# A minibinder for a thioesterase domain-containing protein

The surface this binder covers runs from the target's N-terminus along a helix lined with acidic, hydrophobic and small side chains, and takes in a patch near the C-terminus. The target is a thioesterase domain-containing protein, possibly just one domain of it.

Target sequence: MTITEQEVAEICVQTMLASDQAVRNLGLTVDQVAAGHVTVSMLVTENLLNGFGTCHGGYIFTLADCAFAFACNSRNQMTVGQHCSITYVNPARRNDRLTAVAKEISQQGRSGLYDVRISNQDGLIVAEFRGHSRIFGGQLASHVDWA

Starting binder, 86 residues: PSELQKALNKLERKFGKKAPLLWHILLRVLRRGFEEAGGDKKKLKEVKRKAIAIFKEAAPVYKRSSKLAAKIFKESAKEMQKALNN

In silico complex, binder last:
Amino acid sequence: MTITEQEVAEICVQTMLASDQAVRNLGLTVDQVAAGHVTVSMLVTENLLNGFGTCHGGYIFTLADCAFAFACNSRNQMTVGQHCSITYVNPARRNDRLTAVAKEISQQGRSGLYDVRISNQDGLIVAEFRGHSRIFGGQLASHVDWA
Amino acid sequence: PSELQKALNKLERKFGKKAPLLWHILLRVLRRGFEEAGGDKKKLKEVKRKAIAIFKEAAPVYKRSSKLAAKIFKESAKEMQKALNN
Repeated sequence: MTITEQEVAEICVQTMLASDQAVRNLGLTVDQVAAGHVTVSMLVTENLLNGFGTCHGGYIFTLADCAFAFACNSRNQMTVGQHCSITYVNPARRNDRLTAVAKEISQQGRSGLYDVRISNQDGLIVAEFRGHSRIFGGQLASHVDWA
Repeated sequence: PSELQKALNKLERKFGKKAPLLWHILLRVLRRGFEEAGGDKKKLKEVKRKAIAIFKEAAPVYKRSSKLAAKIFKESAKEMQKALNN
């Protein structure tokens, strides 16, 4: 039975989404899925604002971390974040739609490296995030790896 | 192929509008797997066994988020089991 790399990625991300309460509670949208390449977006609602009226950096980090987690689990190998860093470049305001594009840079054995760029609806860079991942277990979806 | 394809068609008619995206992806993969197996009895047995396992494994994924989705996966596994037993 043939299953494509794209189908593996879709199944893995949908499996994670099915029980992900953080994604659900924040209203995050998975816009695009490929192996090692996932796009997630978030509307900046009033509930996400800090006292200065900009999106709280913690929510921007959460958006990036979700995109990173989906990307590094998209090859059906159970993976966790080991170290993450973020640099905030420009503020996000109420009603901005933030888009996080996670891309695999390297996968060396169990150790992965991912970049996530967060931008707004106008293409302005809001933040740059880097995630270091570690494969820690078996398959995310037990009967998917049919190659 | 007709019994399994009929079972998949029945599931799609019954649940297609209610089922989550994961279910639709898995259905597509299984349809292709049955087509690729053709008349090869060994390959067909493997695809049947995988079909049951896939739907059973997916059901608990939705346990806390959607009782309806979990039920759809459980009933899909039962329908595939019936098709396996002929």

The binder's second helix lies along target residues Thr2 to Gln14. Its third reaches target Met1, Thr15 and Ala18, plus Ser142, His143 and Trp146. All structures and binding effects here are computed, not measured. Each candidate mutates the incumbent, the best binder so far, and is compared with it.

## Val47Tyr and Tyr62Val

With Val47Tyr and Tyr62Val, predicted affinity falls. Tyr47 adds a hydrogen bond to the backbone of target Met1, and the smaller Val62 still meets target Ala18. However, binder Glu57 loses its hydrogen bond to target Ser142, and binder Val61 leaves target Thr15, suggesting that the third helix sits less snugly.

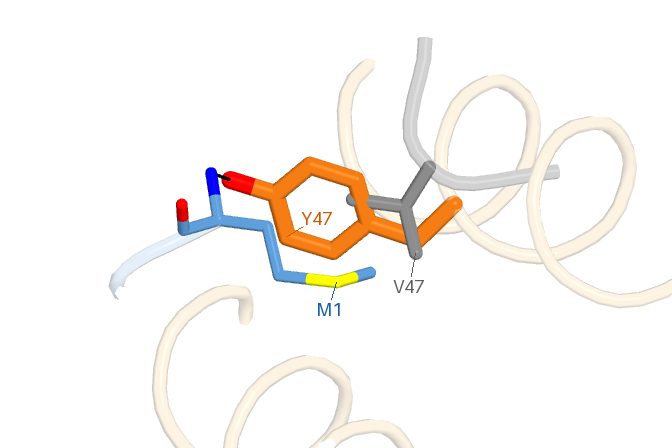
Val47Tyr beside target Met1, with the old side chain gray, the new one orange and target residues blue. Throughout, dashed lines are the polar contacts of just the one model drawn; the description keeps to bonds found in a majority of the models.

## Arg32Phe and Val61Tyr

Per the model, binding after Arg32Phe and Val61Tyr moves sharply downward. The candidate cannot be placed reliably. Arg32 forms a salt bridge with target Glu7 and a hydrogen bond to the backbone of target Thr2, neither of which phenylalanine's side chain can supply. Tyrosine may also crowd target Thr15.

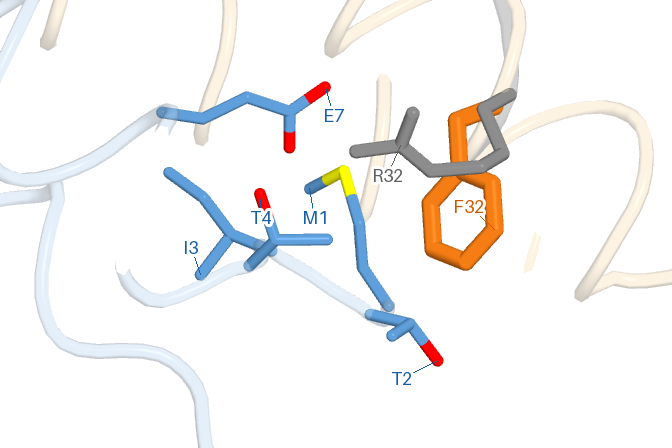
Arg32Phe, overlaid on the incumbent's pose, near target Thr2 and Glu7.

## Arg32Val and Arg64Lys

Once Arg32Val and Arg64Lys are made, the binder is expected to grip far more loosely than the incumbent. Neither new residue keeps a lasting contact. Arg64 only grazes target Ser19, so losing Arg32's links to target Thr2 and Glu7 is the likelier cause.

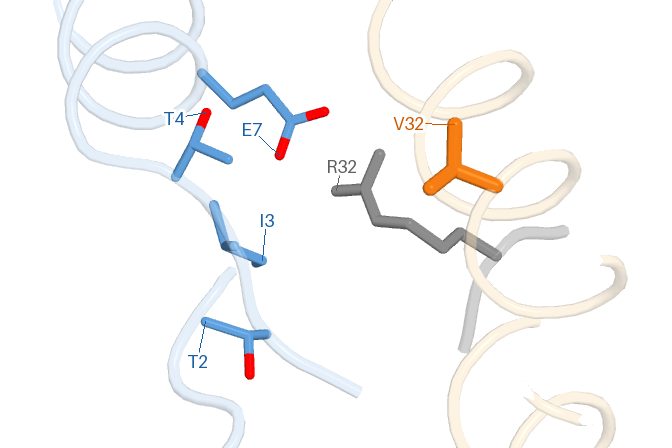
Arg32Val near target Thr2 and Glu7.

## Val29Phe and Val47Glu

The Val29Phe, Val47Glu variant is a much weaker predicted binder than the incumbent. Val29 nestles among target Ile3, Glu7 and Trp146, whereas Phe29 meets Met1 and Ile3. Binder Glu36 loses its hydrogen bonds to target Thr2. The ring may be too bulky, though Glu47 also puts a charge against the target's greasy Met1.

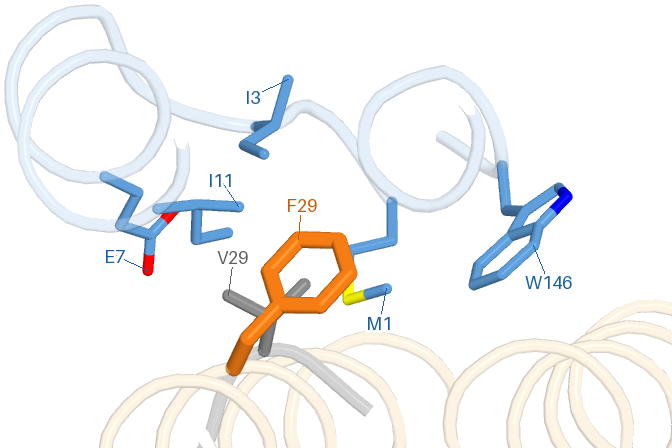
Val29Phe among target Met1, Ile3, Glu7 and Trp146.

## Leu21Lys and Tyr62Phe

Engineered into the incumbent, Leu21Lys and Tyr62Phe roughly preserve predicted binding. Lys21 still leans on target Gln14, and Phe62 on target Ala18, so the tyrosine's hydroxyl seems dispensable. The incumbent stays.

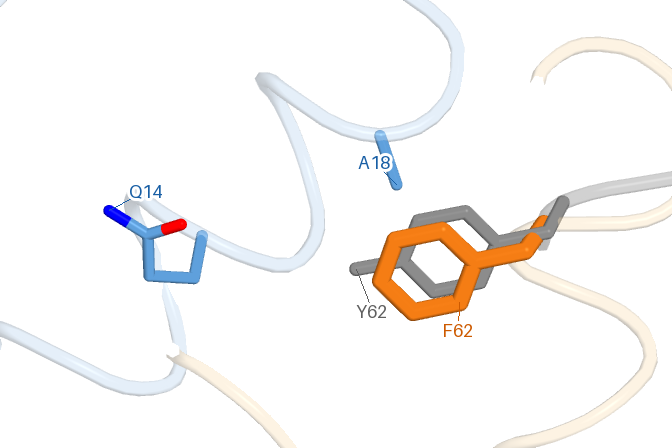
Tyr62Phe near target Gln14 and Ala18.

## Leu21Pro and Trp23Phe

With Leu21Pro and Trp23Phe, predicted affinity rises, and this candidate becomes the incumbent. Pro21 keeps the contact with target Gln14, which binder Ile25 now also reaches. Position 23 stays off the interface, and binder Arg28 loses its salt bridge to target Glu7. Proline may suit the start of this helix, but the contacts do not clearly explain the gain.

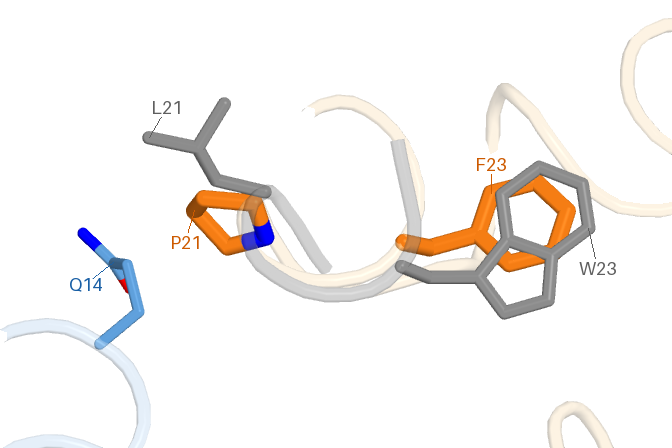
Leu21Pro and Trp23Phe, with target Gln14.

## Leu22Ile and Tyr62Phe

Modelled binding after Leu22Ile and Tyr62Phe moves downward. Ile22 still touches target Ile11 and Gln14, and Phe62 target Ala18, but binder Pro21 and Ile25 slip off Gln14. Since Phe62 was tolerated earlier, suspicion falls on isoleucine, whose branch near the backbone may fit less well than leucine's shape.

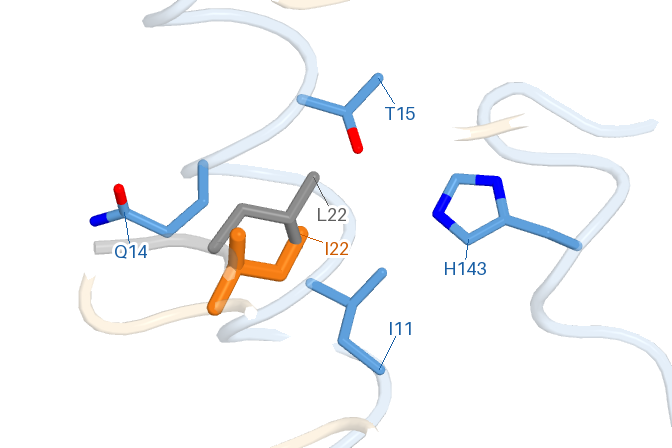
Leu22Ile near target Ile11, Gln14 and Thr15.

## Arg32Ala and Glu36Tyr

Once Arg32Ala and Glu36Tyr are made, the binder is predicted to hold on much more loosely. Ala32 is too short to reach target Thr2 or Glu7. Tyr36 trades a hydrogen bond to the target's Thr2 backbone for one to Met1, displacement that apparently cannot make up for the missing arginine.

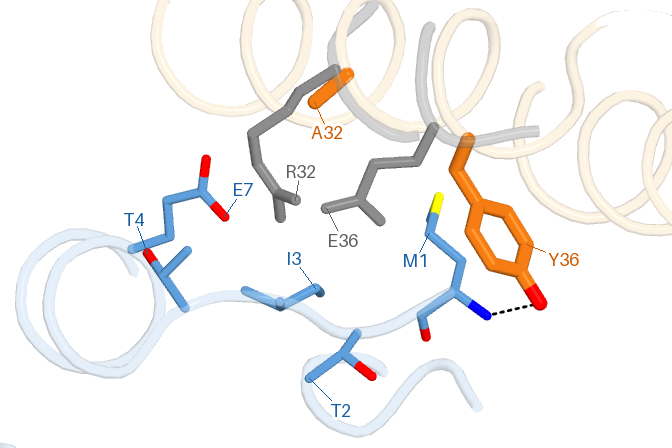
Arg32Ala and Glu36Tyr near target Met1, Thr2 and Glu7.

## Ala58Pro and Lys74Glu

The Ala58Pro, Lys74Glu variant is about level with the incumbent in predicted binding and is not kept. Neither original residue holds the target. Pro58 only brushes target His143, and Glu74, on the fourth helix, stays clear, which may be why even a charge reversal matters little.

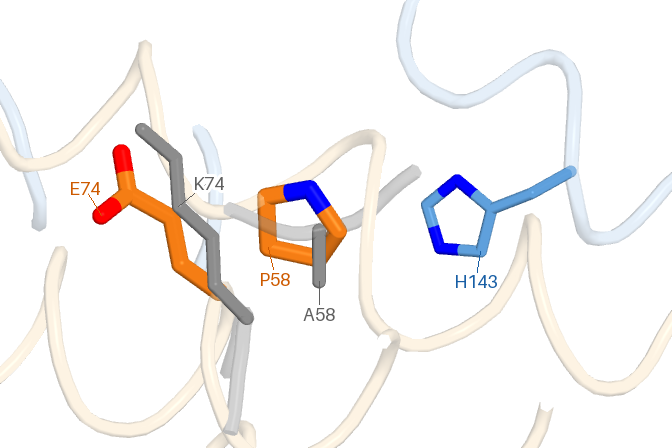
Ala58Pro and Lys74Glu, with target His143.

## Glu36Thr and Glu57Lys

Engineered into the incumbent, Glu36Thr and Glu57Lys leave computed binding about unchanged. Thr36 gives up the hydrogen bond to target Thr2. Lys57 rests against target His143 but no longer bonds to its backbone. Neither bond appears essential, and the incumbent stays.

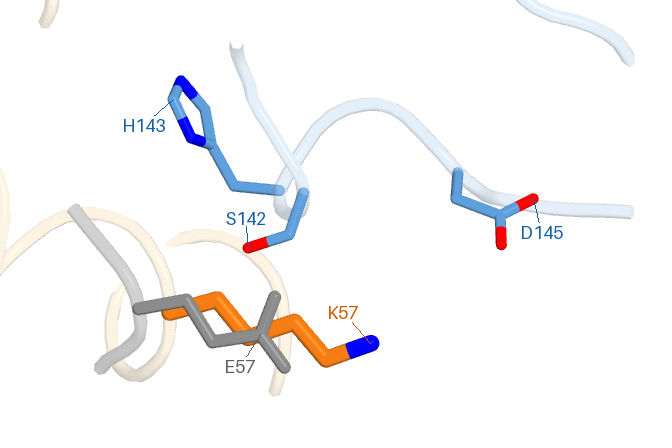
Glu57Lys near target Ser142 and His143.

## Leu27Met and Lys48Ala

With Leu27Met and Lys48Ala, predicted affinity rises, giving a new incumbent. Neither position holds the target before or after. Elsewhere, binder Arg28 regains target Glu7, Glu36 regains a hydrogen bond to target Thr2, and Ala53 meets target His143, while Ile25 leaves target Gln14. The effect is presumably indirect, perhaps through how the binder's helices settle.

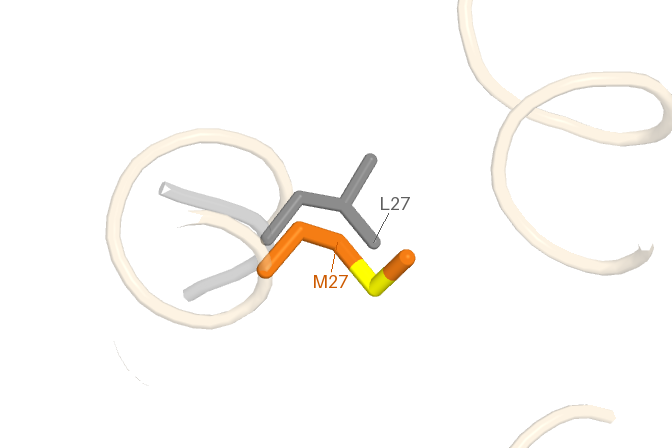
Leu27Met, with no target residue close enough to draw.

## Ile25Met and Arg32Gln

Per the model, binding after Ile25Met and Arg32Gln drops steeply. No dependable arrangement of the complex emerges. Glutamine can form hydrogen bonds but lacks the charge to pair with target Glu7. Flexible methionine may also fit target Glu10 and Ile11 less well than Ile25 does.

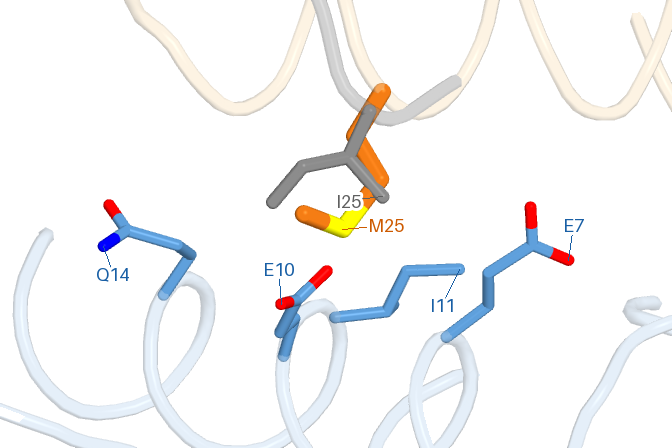
Ile25Met near target Glu10 and Ile11.

## Leu22Asn and Arg32Gln

Once Leu22Asn and Arg32Gln are made, the expected grip is far looser than the incumbent's. The binder's placement is again uncertain. Besides losing the arginine, this candidate swaps the leucine covering target Ile11 for a polar amide, plausibly a poor partner for that hydrophobic side chain.

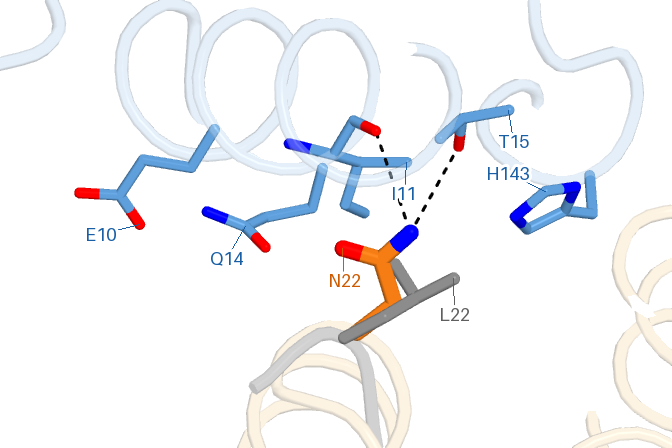
Leu22Asn near target Ile11 and Gln14.

## Leu22Thr and Tyr62Lys

The Leu22Thr, Tyr62Lys variant is a far weaker predicted binder than the incumbent. It finds no convincing position on the target, even with Arg32 intact. Threonine offers target Ile11 less hydrophobic surface, and lysine replaces the ring over target Ala18 with a charged chain. Either could be responsible.

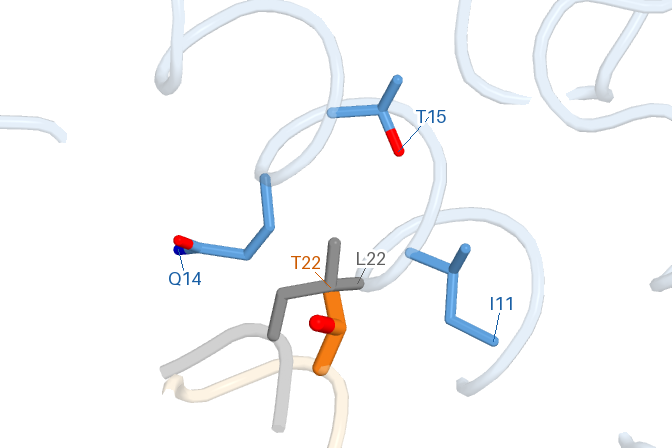
Leu22Thr near target Ile11 and Gln14.

## Ile25Ser and Arg32His

Engineered into the incumbent, Ile25Ser and Arg32His greatly loosen modelled binding. Little Ser25 only skims target Glu10, Ile11 and Gln14. His32, shorter than arginine and mostly uncharged, keeps no hold on the target. Binder Arg28 also parts from target Glu7, leaving that acid without its salt bridges.

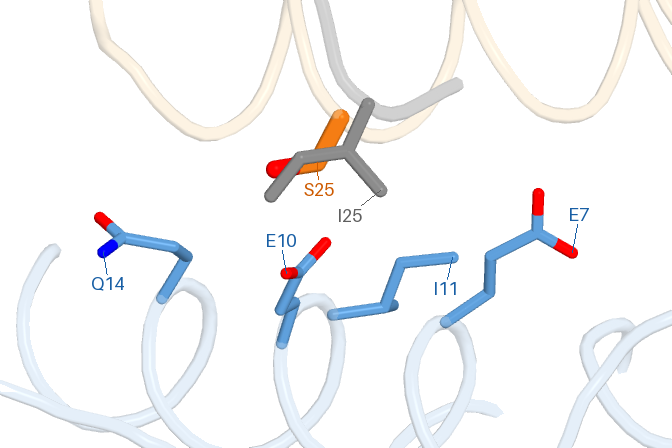
Ile25Ser near target Glu10, Ile11 and Gln14.

## Val29Ile and Glu57Gln

With Val29Ile and Glu57Gln, predicted affinity stays about where it was, and the incumbent remains. Ile29 keeps target Ile3 and Glu7 while exchanging Trp146 for Met1, so a slightly larger side chain seems to fit. Gln57 retains target His143 but drops Ala141 and Ser142, again suggesting that Glu57 is replaceable.

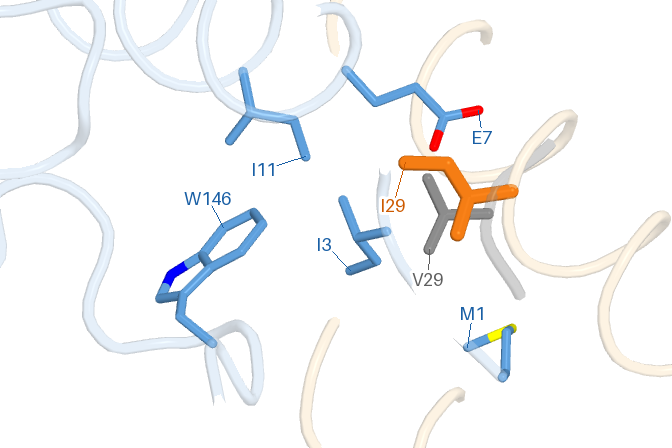
Val29Ile among target Met1, Ile3, Glu7 and Trp146.

## Leu30Trp and Ser65Gln

Computed binding after Leu30Trp and Ser65Gln moves downward. Trp30 presses against target Met1 and Trp146, which leucine only grazes. Gln65 lies against target Ala18 and Ser19 but loses serine's hydrogen bond to the Ala18 backbone. That loss, or crowding by the larger side chains, may outweigh the added contact.

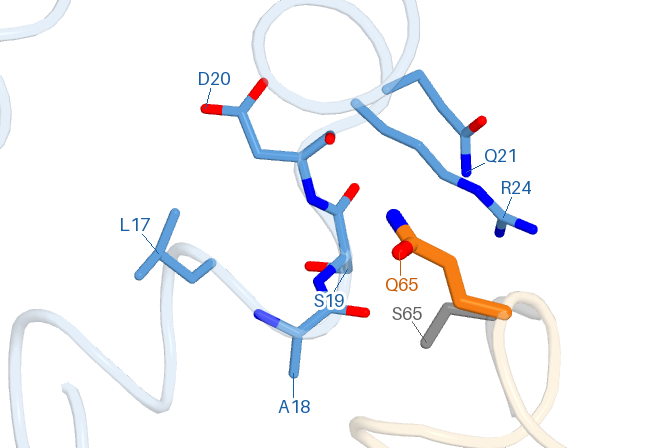
Ser65Gln near target Ala18 and Ser19.

## Arg28Tyr and Glu36Leu

Once Arg28Tyr and Glu36Leu are made, the binder is predicted to grip far more loosely. The model cannot dock it with confidence. Tyrosine cannot replace Arg28's salt bridges to target Glu7 and Glu10, nor leucine Glu36's hydrogen bonds to target Thr2. Since Thr36 was tolerated, the arginine is the likelier loss.

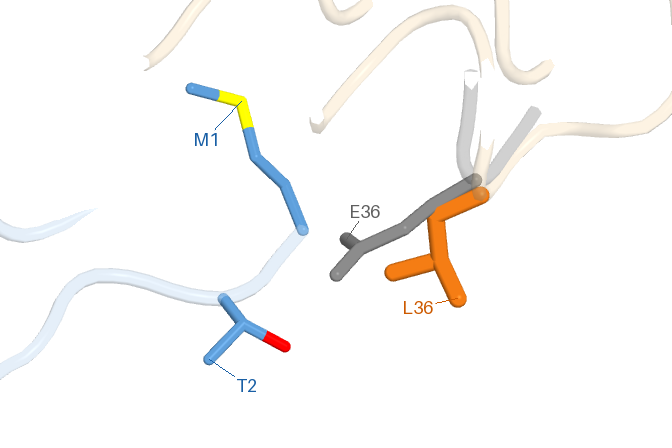
Glu36Leu, overlaid on the incumbent's pose, near target Met1 and Thr2.

## The resulting binder

The best design carries Leu21Pro, Trp23Phe, Leu27Met and Lys48Ala. Its predicted binding is far better than the starting design's, and its interface is modelled with confidence.

Final sequence: PSELQKALNKLERKFGKKAPPLFHILMRVLRRGFEEAGGDKKKLKEVARKAIAIFKEAAPVYKRSSKLAAKIFKESAKEMQKALNN

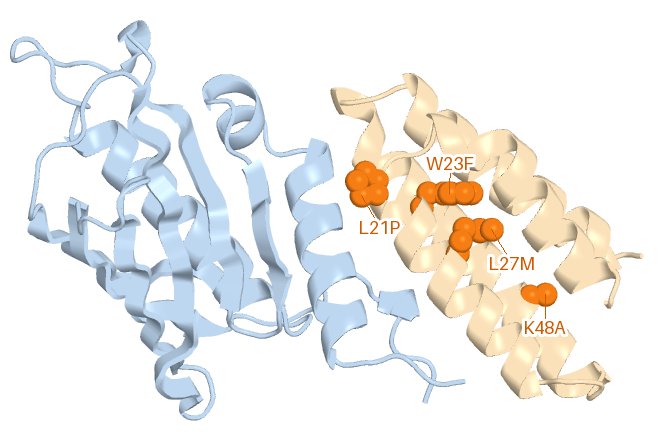
The whole final complex, with the target pale blue, the binder pale orange and the side chains that differ from the start as orange spheres.

## What this target wants

Because the mutations come in pairs, preferences at single positions are inferences. The predictions most consistently favor binder Arg32, long and positive, reaching target Glu7 and the Thr2 backbone. Every candidate replacing it fares far worse. Arg28, facing target Glu7 and Glu10, also looks worth keeping.

Around target Ile11, the predictions favor the binder's hydrophobic Leu22 and Ile25, beside the untested Leu26. Position 29 suits valine or isoleucine against target Ile3. On the third helix, favored choices are Val47 at target Met1, Val61 at Thr15, and an aromatic residue at 62 and serine at 65 by Ala18. Binder Lys50 and Ile54, never varied, cover target Trp146.

Binder positions 21, 36 and 57 allow some variety, and gains can accompany changes outside the interface. The predictions argue against removing the interface arginines, putting polar residues over target Ile11, or adding bulky rings at binder positions 29, 30, 47 and 61.